User: The target is acylphosphatase from Vagococcus acidifermentans: MPDFPETELIAKRLIFSGNVQGVGFRQQFSLIAKKVGVTGWVRNLPDGRVESLVQGTEEKIAFLISYMQQQKRLFIRDVAEEQRDVSSELSHFSILY

The starting antibody Fv, with its heavy (HC) and light (LC) chains each numbered sequentially, is: VH: QVQLVQSGAEVKKPGSSVKVSCKASGGSILVQKISWVRQAPGQGLEWMGWINLFDDKPNYAQKFQGRVIITADESSNTAYMELNSLKSEDTAVYYCAKDTKIPTRLGGTRYYDIINIWGQGTMVTVSS VL: DIVLTQTPLSLPVSLGDQASISCRSSQSLLDSNGDTNLHWYLQKPGQSPKLLIYKVSNRLSGVPDRFSGSGSGTDFTLKISRVEAEDLGVYFCSQTDEGGRVTFGAGTKLELK

Predicted complex (target, then binder):
């Protein structure tokens, strides 16, 4: 019996560079994250980038990133990814201001 | 990793319909792009279409537009392909396949969807 | 639809030979992001296809380095530097356009002489 855990959680810190502020990025990111069941937060950085902490399955996180990259209105030049520890306290998805 | 398991072989008469199922395990179908590809005996691969369940929006190859219906059901984690008005030329192995998101560079600058995971195939034979 | 033309359709070899398979597209496969979405699959008898090379020249993890892909625009090549028995089967090139539509070449059967 091979066991394929459909809910193995991971967490990543994401940094999005490009034309990502003032274009509805955080709102759309939050909407998609909630729809696929990714928890965490997203915020603007003072330097013009967008930062997020995301927690979910690897497939859901990859889907979220890919979905945002397909949005032609958002010019995402680069996505930096950094692993983080899973936290039981990340139970919803928030926009941080 | 996601695995795809398809329904069993079918024998159909011309003019009828077939509906092949493709059950995913090891991941949620909600975030998958599922393609259907067929292969007639001794022939090459023929892409029929795909569905993105998140948007619930199929995209069909021109040849199959009007005859194929591709759907998916999140609660059963299963995709379906229905082919109508069957002809003997529709005799083939029908595969479901999903894309894997692959980065363009090590470290993940941009992800691309590329068909990589295939079901075992379902033989559909159309004969009178 | 984009048409992919593979040559040869059959390629007899001896083990240890170099093999070269061509795929030519009816139009440029360069997309608006500067990527070329041309991929190579191997289908062994009785098996589903397996991805080998993505985006012209990138080997999927676990694919031996004797496989290499090259090309640009409309003209693409898959090379096997030293054919082994496990390499036998039918090779397909594939493209995905910006609308997500996929086409396959007709296949090249790599087989023993």
């Amino acid at each position: 019996m091979p066991d394929f855990p459909e809910t193995e959680l991971i967490a990543k810190r994401l940094i999005f560079s490009g034309n990502v502020q003032g274009v509805g990025f955080r709102q759309q990111f939050s909407l998609i994250a909630k729809k696929v069941g990714v928890t965490g937060w997203v915020r603007n950085l003072p330097d013009g980038r967008v930062e997020s902490l995301v927690q979910g399955t690897e497939e859901k996180i990859a889907f979220l990133i890919s979905y945002m990259q397909q949005q032609k209105r958002l010019f995402i030049r680069d996505v930096a990814e950094e692993q983080r520890d899973v936290s039981s306290e990340l139970s919803h998805f928030s926009i941080l201001y | 990793q996601v695995q795809l398991v398809q329904s069993g072989a079918e024998v159909k008469k011309p003019g009828s319909s077939v509906k092949v199922s493709c059950k995913a395990s090891g991941g949620s179908i909600l975030v998958q792009k599922i393609s259907w590809v067929r292969q007639a005996p001794g022939q090459g691969l023929e892409w029929m279409g795909w569905i993105n369940l998140f948007d619930d929006k199929p995209n069909y190859a021109q040849k199959f537009q009007g005859r194929v219906i591709i759907t998916a059901d999140e609660s059963s984690n299963t995709a379906y392909m229905e082919l109508n008005s069957l002809k003997s030329e529709d005799t083939a192995v029908y595969y479901c396949a999903k894309d894997t998101k692959i980065p363009t560079r090590l470290g993940g600058t941009r992800y691309y969807d590329i068909i990589n995971i295939w079901g075992q195939g379902t033989m559909v034979t159309v004969s009178s | 639809d984009i048409v992919l033309t593979q040559t040869p359709l059959s390629l007899p070899v001896s083990l240890g030979d170099q093999a070269s398979i061509s795929c030519r597209s009816s139009q440029s496969l360069l997309d608006s992001n500067g990527d070329t979405n041309l991929h190579w699959y191997l289908q062994k008898p009785g098996q589903s296809p397996k991805l080998l090379i993505y985006k012209v020249s990138n080997r999927l993890s676990g694919v031996p380095d004797r496989f290499s892909g090259s090309g640009s625009g409309t003209d693409f090549t898959l090379k096997i530097s030293r054919v082994e028995a496990e390499d036998l089967g039918v090779y397909f090139c594939s493209q995905t356009d910006e609308g997500g539509r996929v086409t396959f070449g007709a296949g090249t059967k790599l087989e023993l002489k």

Advisor: Every structure and binding outcome here is a computed prediction, not a measurement.

User: Does HC F54M with HC Y111N improve recognition of the target?

Advisor: No, predicted recognition becomes far worse. In the starting design, HC F54 in CDR-H2 rests against target I32, K35, V36, F63 and Y67, while HC Y111 in CDR-H3 touches target I65 and hydrogen-bonds to Q69 and E81. The candidate cannot be placed reliably, so the loss of these rings is only a plausible cause. The starting design remains the reference, on which mutations are made.

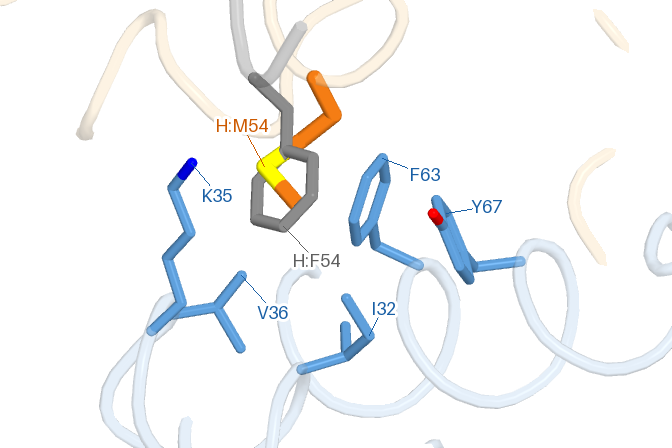
HC F54M is shown with the old side chain gray, the new one orange, and target I32, K35, V36, F63 and Y67 blue. Each close-up shows one of several predicted models, with close polar atoms joined by dashes; the text follows the consensus of the predictions, so the two can differ.

User: Characterise the binding outcome of HC N52Q.

Advisor: Predicted binding improves, and this candidate becomes the reference. HC N52 in CDR-H2 only grazes target F63, whereas glutamine packs against it. The extra methylene probably supplies reach while preserving the amide. HC L30 also gains contact with target V36.

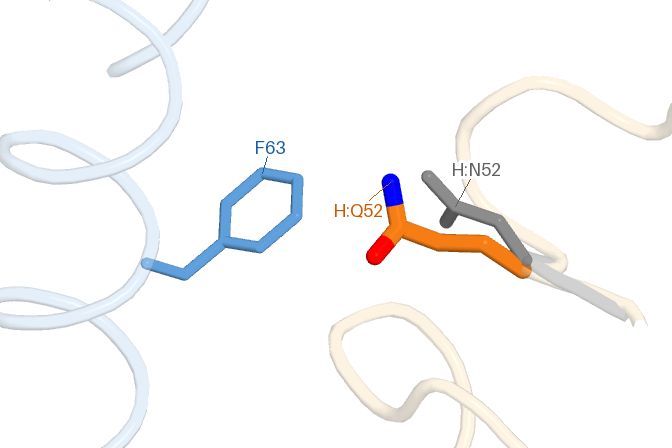
HC N52Q is shown beside target F63.

User: How would HC K33R with HC K101I change engagement with the target?

Advisor: It weakens modelled engagement. Neither side chain at HC 33 in CDR-H1 makes a lasting target contact. HC K101 in CDR-H3 lies across target A62, F63 and S66, but the shorter isoleucine reaches only A62. The binder shifts, losing HC L30's contact with target V36 and HC D55's hydrogen bond to target Y67. Either mutation could contribute.

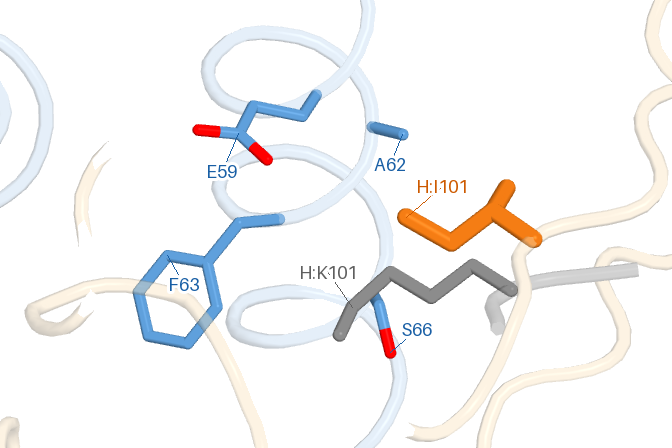
HC K101I is shown with target E59, A62, F63 and S66.

User: What does HC F54Y with HC T109R do to binding?

Advisor: It greatly weakens predicted binding. The pose moves, and the tyrosine loses target I32 and Y67, perhaps because its hydroxyl fits poorly in this largely nonpolar patch. HC T109 in CDR-H3 hydrogen-bonds to target Q69, V79 and E81, whereas arginine merely brushes Q69 and R77. New bonds elsewhere, to target Q70 and S66, apparently do not compensate.

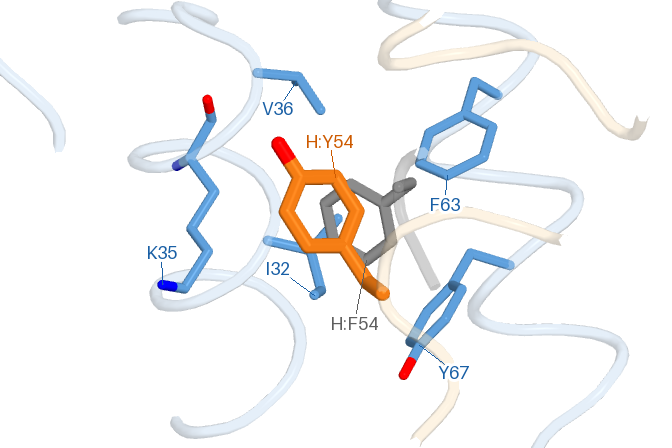
HC F54Y is shown with target I32, K35, V36, F63 and Y67.

User: Does HC S28R lose or gain affinity relative to the reference?

Advisor: It is predicted to lose affinity. The backbone of HC S28 in CDR-H1 hydrogen-bonds to target E59. Arginine might seem a natural partner for that acid, yet it scarcely touches it and forms no salt bridge. HC T109 also loses its backbone bond to target Q69.

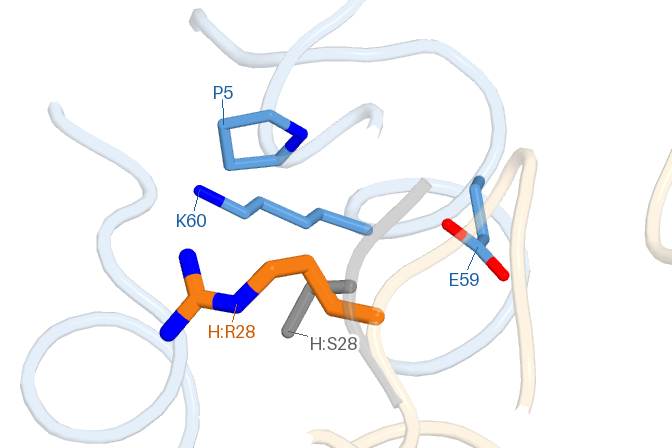
HC S28R is shown with target P5, E59 and K60.

User: Suppose someone swaps in HC V31L. Is that an upgrade?

Advisor: No, the prediction is more of a wash, so the reference stays. At this CDR-H1 position, leucine keeps target E59 and F63 and trades V36 for K60. As the binder shifts, HC R110 gains a bond to the target R77 backbone, while HC L30 loses target V36 and HC T109 loses its bond to target Q69. These changes seem to cancel.

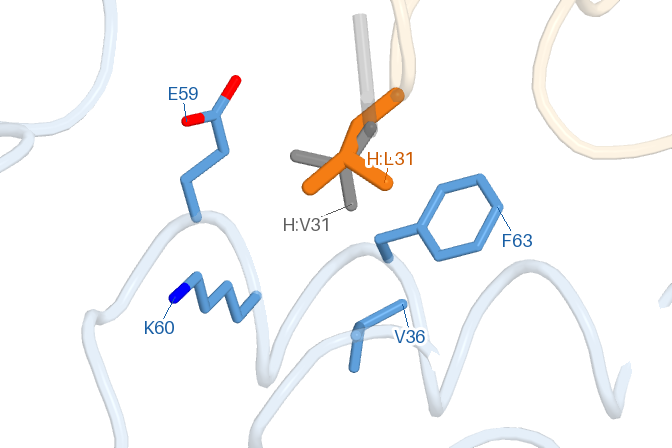
HC V31L is shown with target V36, E59, K60 and F63.

User: Does HC F54Y with HC K101F confer improved recognition?

Advisor: No, computed recognition worsens sharply. In the reference, HC F54 and HC K101 both meet target F63 and nearby helical residues. An added hydroxyl and a rigid ring could crowd that surface, but there is no dependable pose to show this.

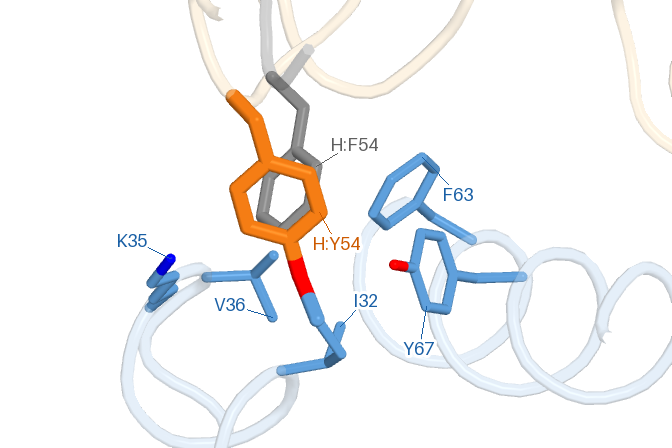
HC F54Y is shown among target I32, K35, V36, F63 and Y67.

User: Characterise the binding outcome of HC K101P.

Advisor: Predicted binding is impaired. Proline keeps target A62 but gives up the lysine's contacts with F63 and S66, and HC L30 loses target V36. Shorter reach probably matters, and proline may also constrain the CDR-H3 backbone.

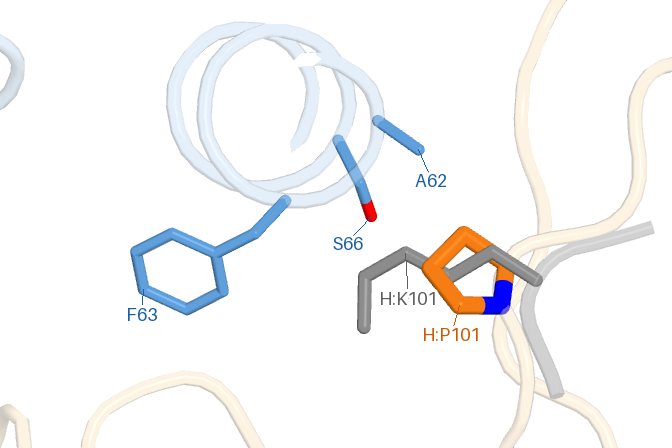
HC K101P is shown with target A62, F63 and S66.

User: How would HC V31P with HC G107N change engagement?

Advisor: It severely weakens predicted engagement. HC V31 sits against target V36, E59 and F63, while HC G107 in CDR-H3 skims target D78 and V79. Adding proline and removing glycine both restrict backbone shape, so the loops may be distorted, though the new pose is too uncertain to tell.

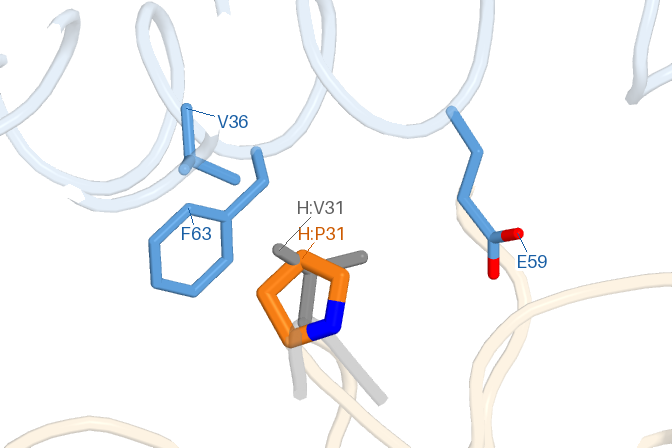
HC V31P is shown with target V36, E59 and F63.

User: What does HC V31I with HC Y111L do to binding?

Advisor: It weakens modelled binding. Isoleucine retains the valine's contacts and adds target K60. Leucine, however, loses the tyrosine's packing on target A62 and I65 and its hydrogen bond to E81. The pose moves, and HC L30, Q52 and D55 lose contacts too. The missing tyrosine looks the likelier cause, although it is not isolated.

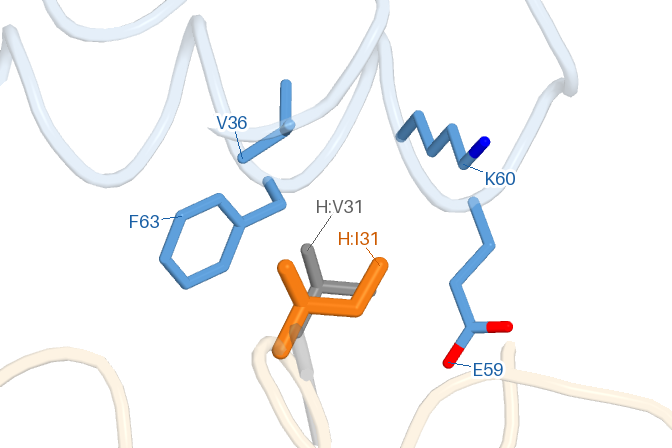
HC V31I is shown with target V36, E59, K60 and F63.

User: Does HC L30N with HC D55L lose or gain affinity?

Advisor: It loses a great deal of predicted affinity. HC L30 in CDR-H1 packs against target V36, whereas asparagine only grazes K35. HC D55 in CDR-H2 hydrogen-bonds to target Y67, which a leucine side chain cannot do. Both swaps appear to mismatch their partners, despite a shifted pose that pairs HC K98 with target E59 in a salt bridge.

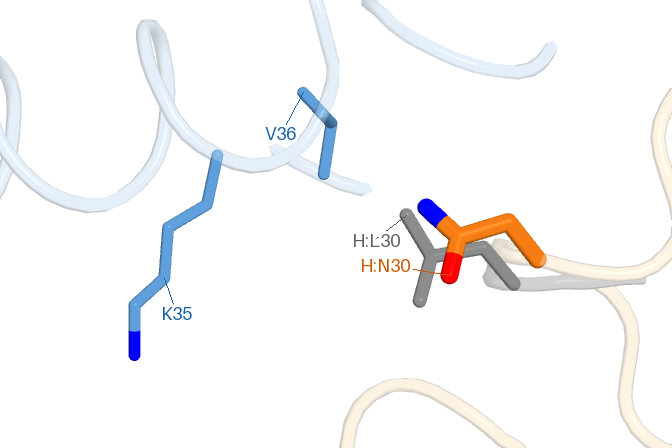
HC L30N is shown with target K35 and V36.

User: Suppose someone swaps in HC G27L and HC Y111H. Is that an upgrade?

Advisor: No, it is a predicted downgrade. Leucine at HC 27 in CDR-H1 stays peripheral, just brushing target F4 and E59. Histidine keeps none of the tyrosine's hold on target A62, I65 and E81, possibly for lack of reach. The binder shifts, and HC D55 and K101 also lose contacts.

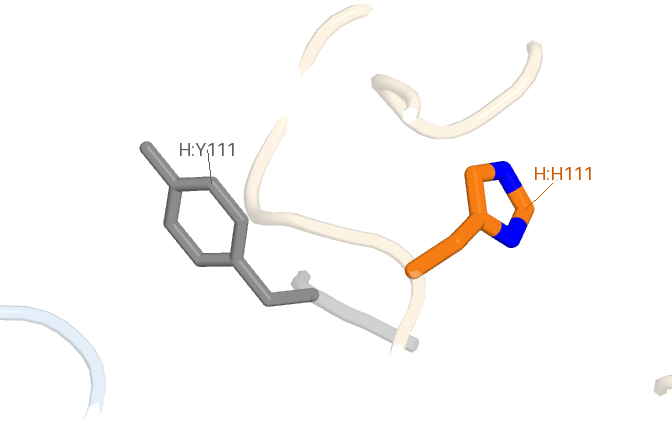
HC Y111H is shown with the old binder laid onto the new pose and no target residue close enough to draw.

User: Does HC V31L with LC G100F confer improved recognition?

Advisor: Yes, predicted recognition improves, and both mutations join the reference. LC G100 in CDR-L3 has no stable target contact, but phenylalanine reaches target Q70. HC L31 covers target V36, E59, K60 and F63. In the shifted pose, HC R110 adds contacts with target I76 and R77 and HC D113 bonds to target S66, although HC L30 and T109 give up contacts. Since HC V31L alone is neutral, the phenylalanine likely makes the difference, perhaps in cooperation with the leucine.

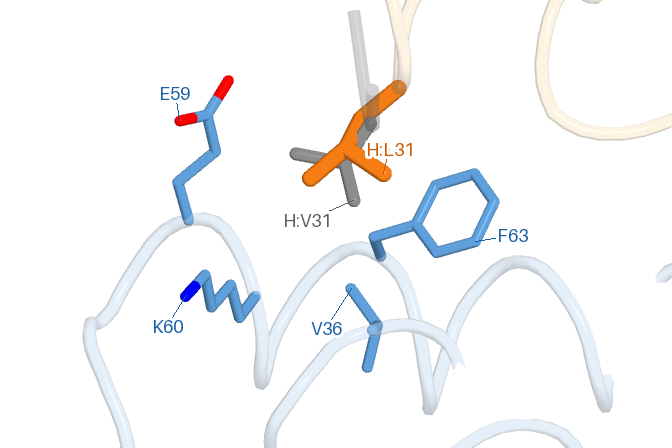
HC V31L is shown against target V36, E59, K60 and F63.

User: Characterise the binding outcome of HC Y111I with HC D113Y.

Advisor: Computed binding is badly impaired. Isoleucine keeps target I65 and the backbone bond to Q69, exchanging A62 for V79 and E81. Tyrosine at HC 113 in CDR-H3 loses the aspartate's bond to target S66. With the pose altered, HC K101 leaves target A62, F63 and S66 for a salt bridge with E58, close to the positive K12. That rearrangement may explain the loss.

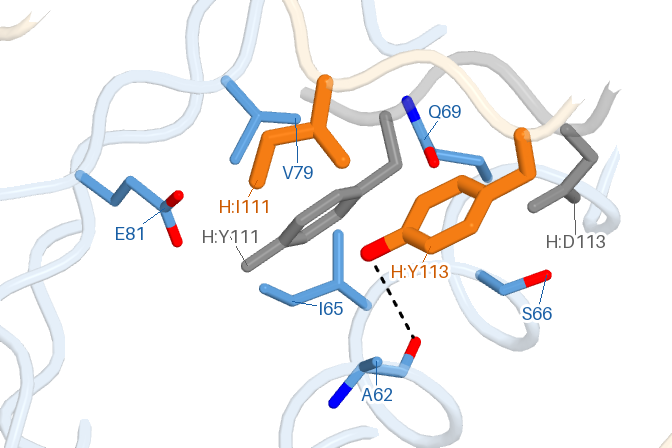
HC Y111I and HC D113Y are shown with target A62, I65, S66, Q69, V79 and E81, with the old binder laid onto the new pose.

User: How would HC K101I with LC N33Y change engagement?

Advisor: It greatly strengthens predicted engagement, making this candidate the reference. Isoleucine keeps target A62 and S66 but drops F63, while LC Y33 in CDR-L1 lies against target F75, as the asparagine does. Elsewhere, HC T104 gains hydrogen bonds to target V79 and E81. However, HC R110 loses some contacts, and HC R105 loses its salt bridge with target D78 and approaches the positive K12.

The contacts alone do not explain so large a gain. Tyrosine may suit the aromatic target F75 better, and HC K101I fares worse in its earlier pairing, but neither mutation is isolated.

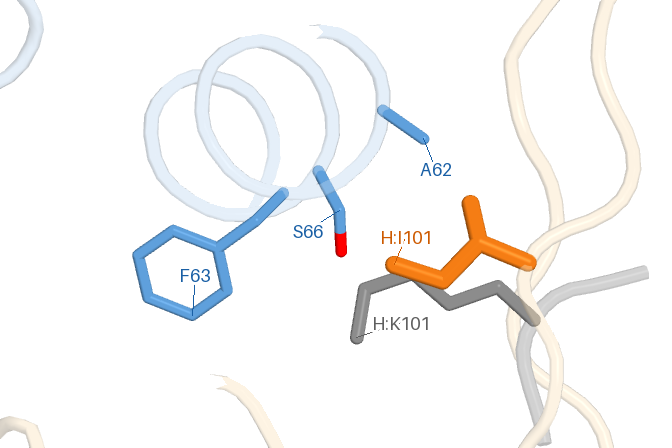
HC K101I is shown with target A62, F63 and S66.

User: What does HC I101L with HC T109V do to binding?

Advisor: It sharply weakens predicted binding. Leucine touches the same target residues as isoleucine. Valine keeps the backbone pairing with target V79 and adds other contacts, but lacks the hydroxyl that bonds to the R77 backbone. The pose moves, breaking bonds from HC T104 to target V79 and E81 and from HC Q52 to target Q70. Even conservative swaps may upset this loop's alignment.

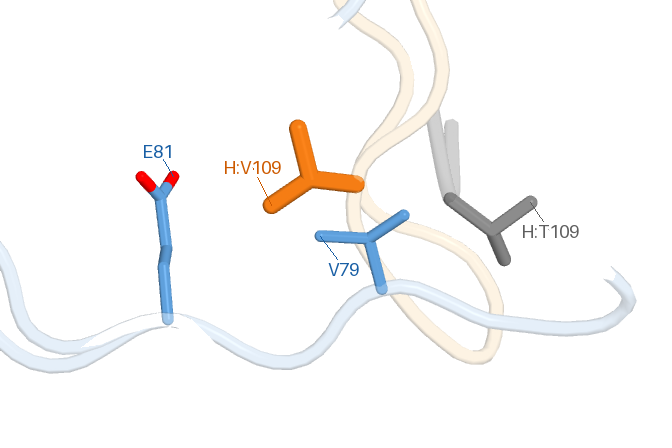
HC T109V is shown with target V79 and E81, with the old binder laid onto the new pose.

User: Does HC F54P with HC Y111F lose or gain affinity?

Advisor: It is expected to lose much of its affinity. Proline retains only target K35 and F63 from the patch under HC F54. HC Y111 hydrogen-bonds to target K12, Q69 and E81 and packs against A62, I65 and V79, whereas phenylalanine makes no persistent contact in the shifted pose. HC T104 loses its bonds too. The missing hydroxyl may matter, but the proline could also drive the shift.

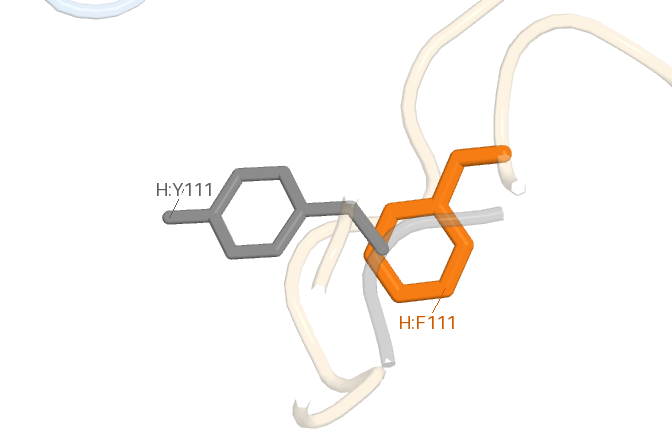
HC Y111F is shown with the old binder laid onto the new pose and no target residue near enough to draw.

User: Which design is best overall, and what does this target want from a binder?

Advisor: The best carries HC V31L, N52Q and K101I with LC N33Y and G100F. It is predicted to bind far better than the start, with a confidently modelled interface. Its sequence is: VH: QVQLVQSGAEVKKPGSSVKVSCKASGGSILLQKISWVRQAPGQGLEWMGWIQLFDDKPNYAQKFQGRVIITADESSNTAYMELNSLKSEDTAVYYCAKDTIIPTRLGGTRYYDIINIWGQGTMVTVSS VL: DIVLTQTPLSLPVSLGDQASISCRSSQSLLDSYGDTNLHWYLQKPGQSPKLLIYKVSNRLSGVPDRFSGSGSGTDFTLKISRVEAEDLGVYFCSQTDEGFRVTFGAGTKLELK

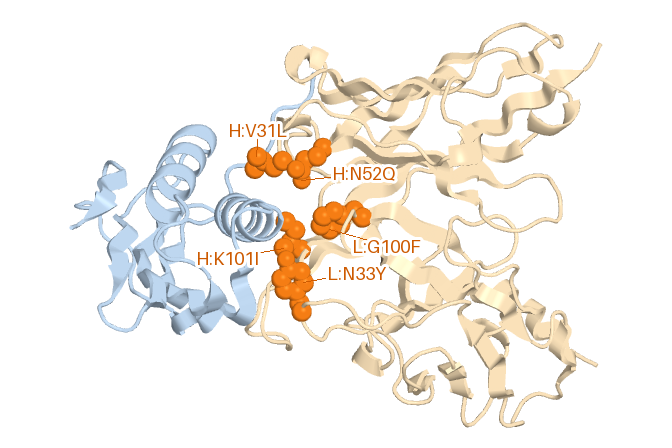
The whole final complex is shown with the target pale blue, the binder pale orange and the side chains that differ from the start as orange spheres.

On the target's helices, the predictions favor nonpolar packing: phenylalanine at HC 54 over target I32, V36, F63 and Y67, and valine or leucine at HC 31. Polar partners surround it, with HC Q32 bonding to target E59, HC Q52 to Q70, HC D55 to Y67 and HC D113 to S66. At HC 101, the favored designs keep contact with both target A62 and S66, using lysine or isoleucine depending on context.

Along the target's strands, they favor hydrogen bonds, especially from HC T104, T109 and R110 to the target backbone, with tyrosine at HC 111 bridging helix and strand. Aromatic residues at LC 33 and LC 100 meet target F75 and Q70, respectively.

The predictions disfavor replacing HC F54, T109 or Y111, although that evidence comes entirely from paired mutations. They also argue against prolines at the contact positions tried, against removing the aspartates at HC 55 and 113, and against adding arginine merely because an acid lies nearby. A new local contact seems to help little if the hydrogen bonds and packing elsewhere come apart.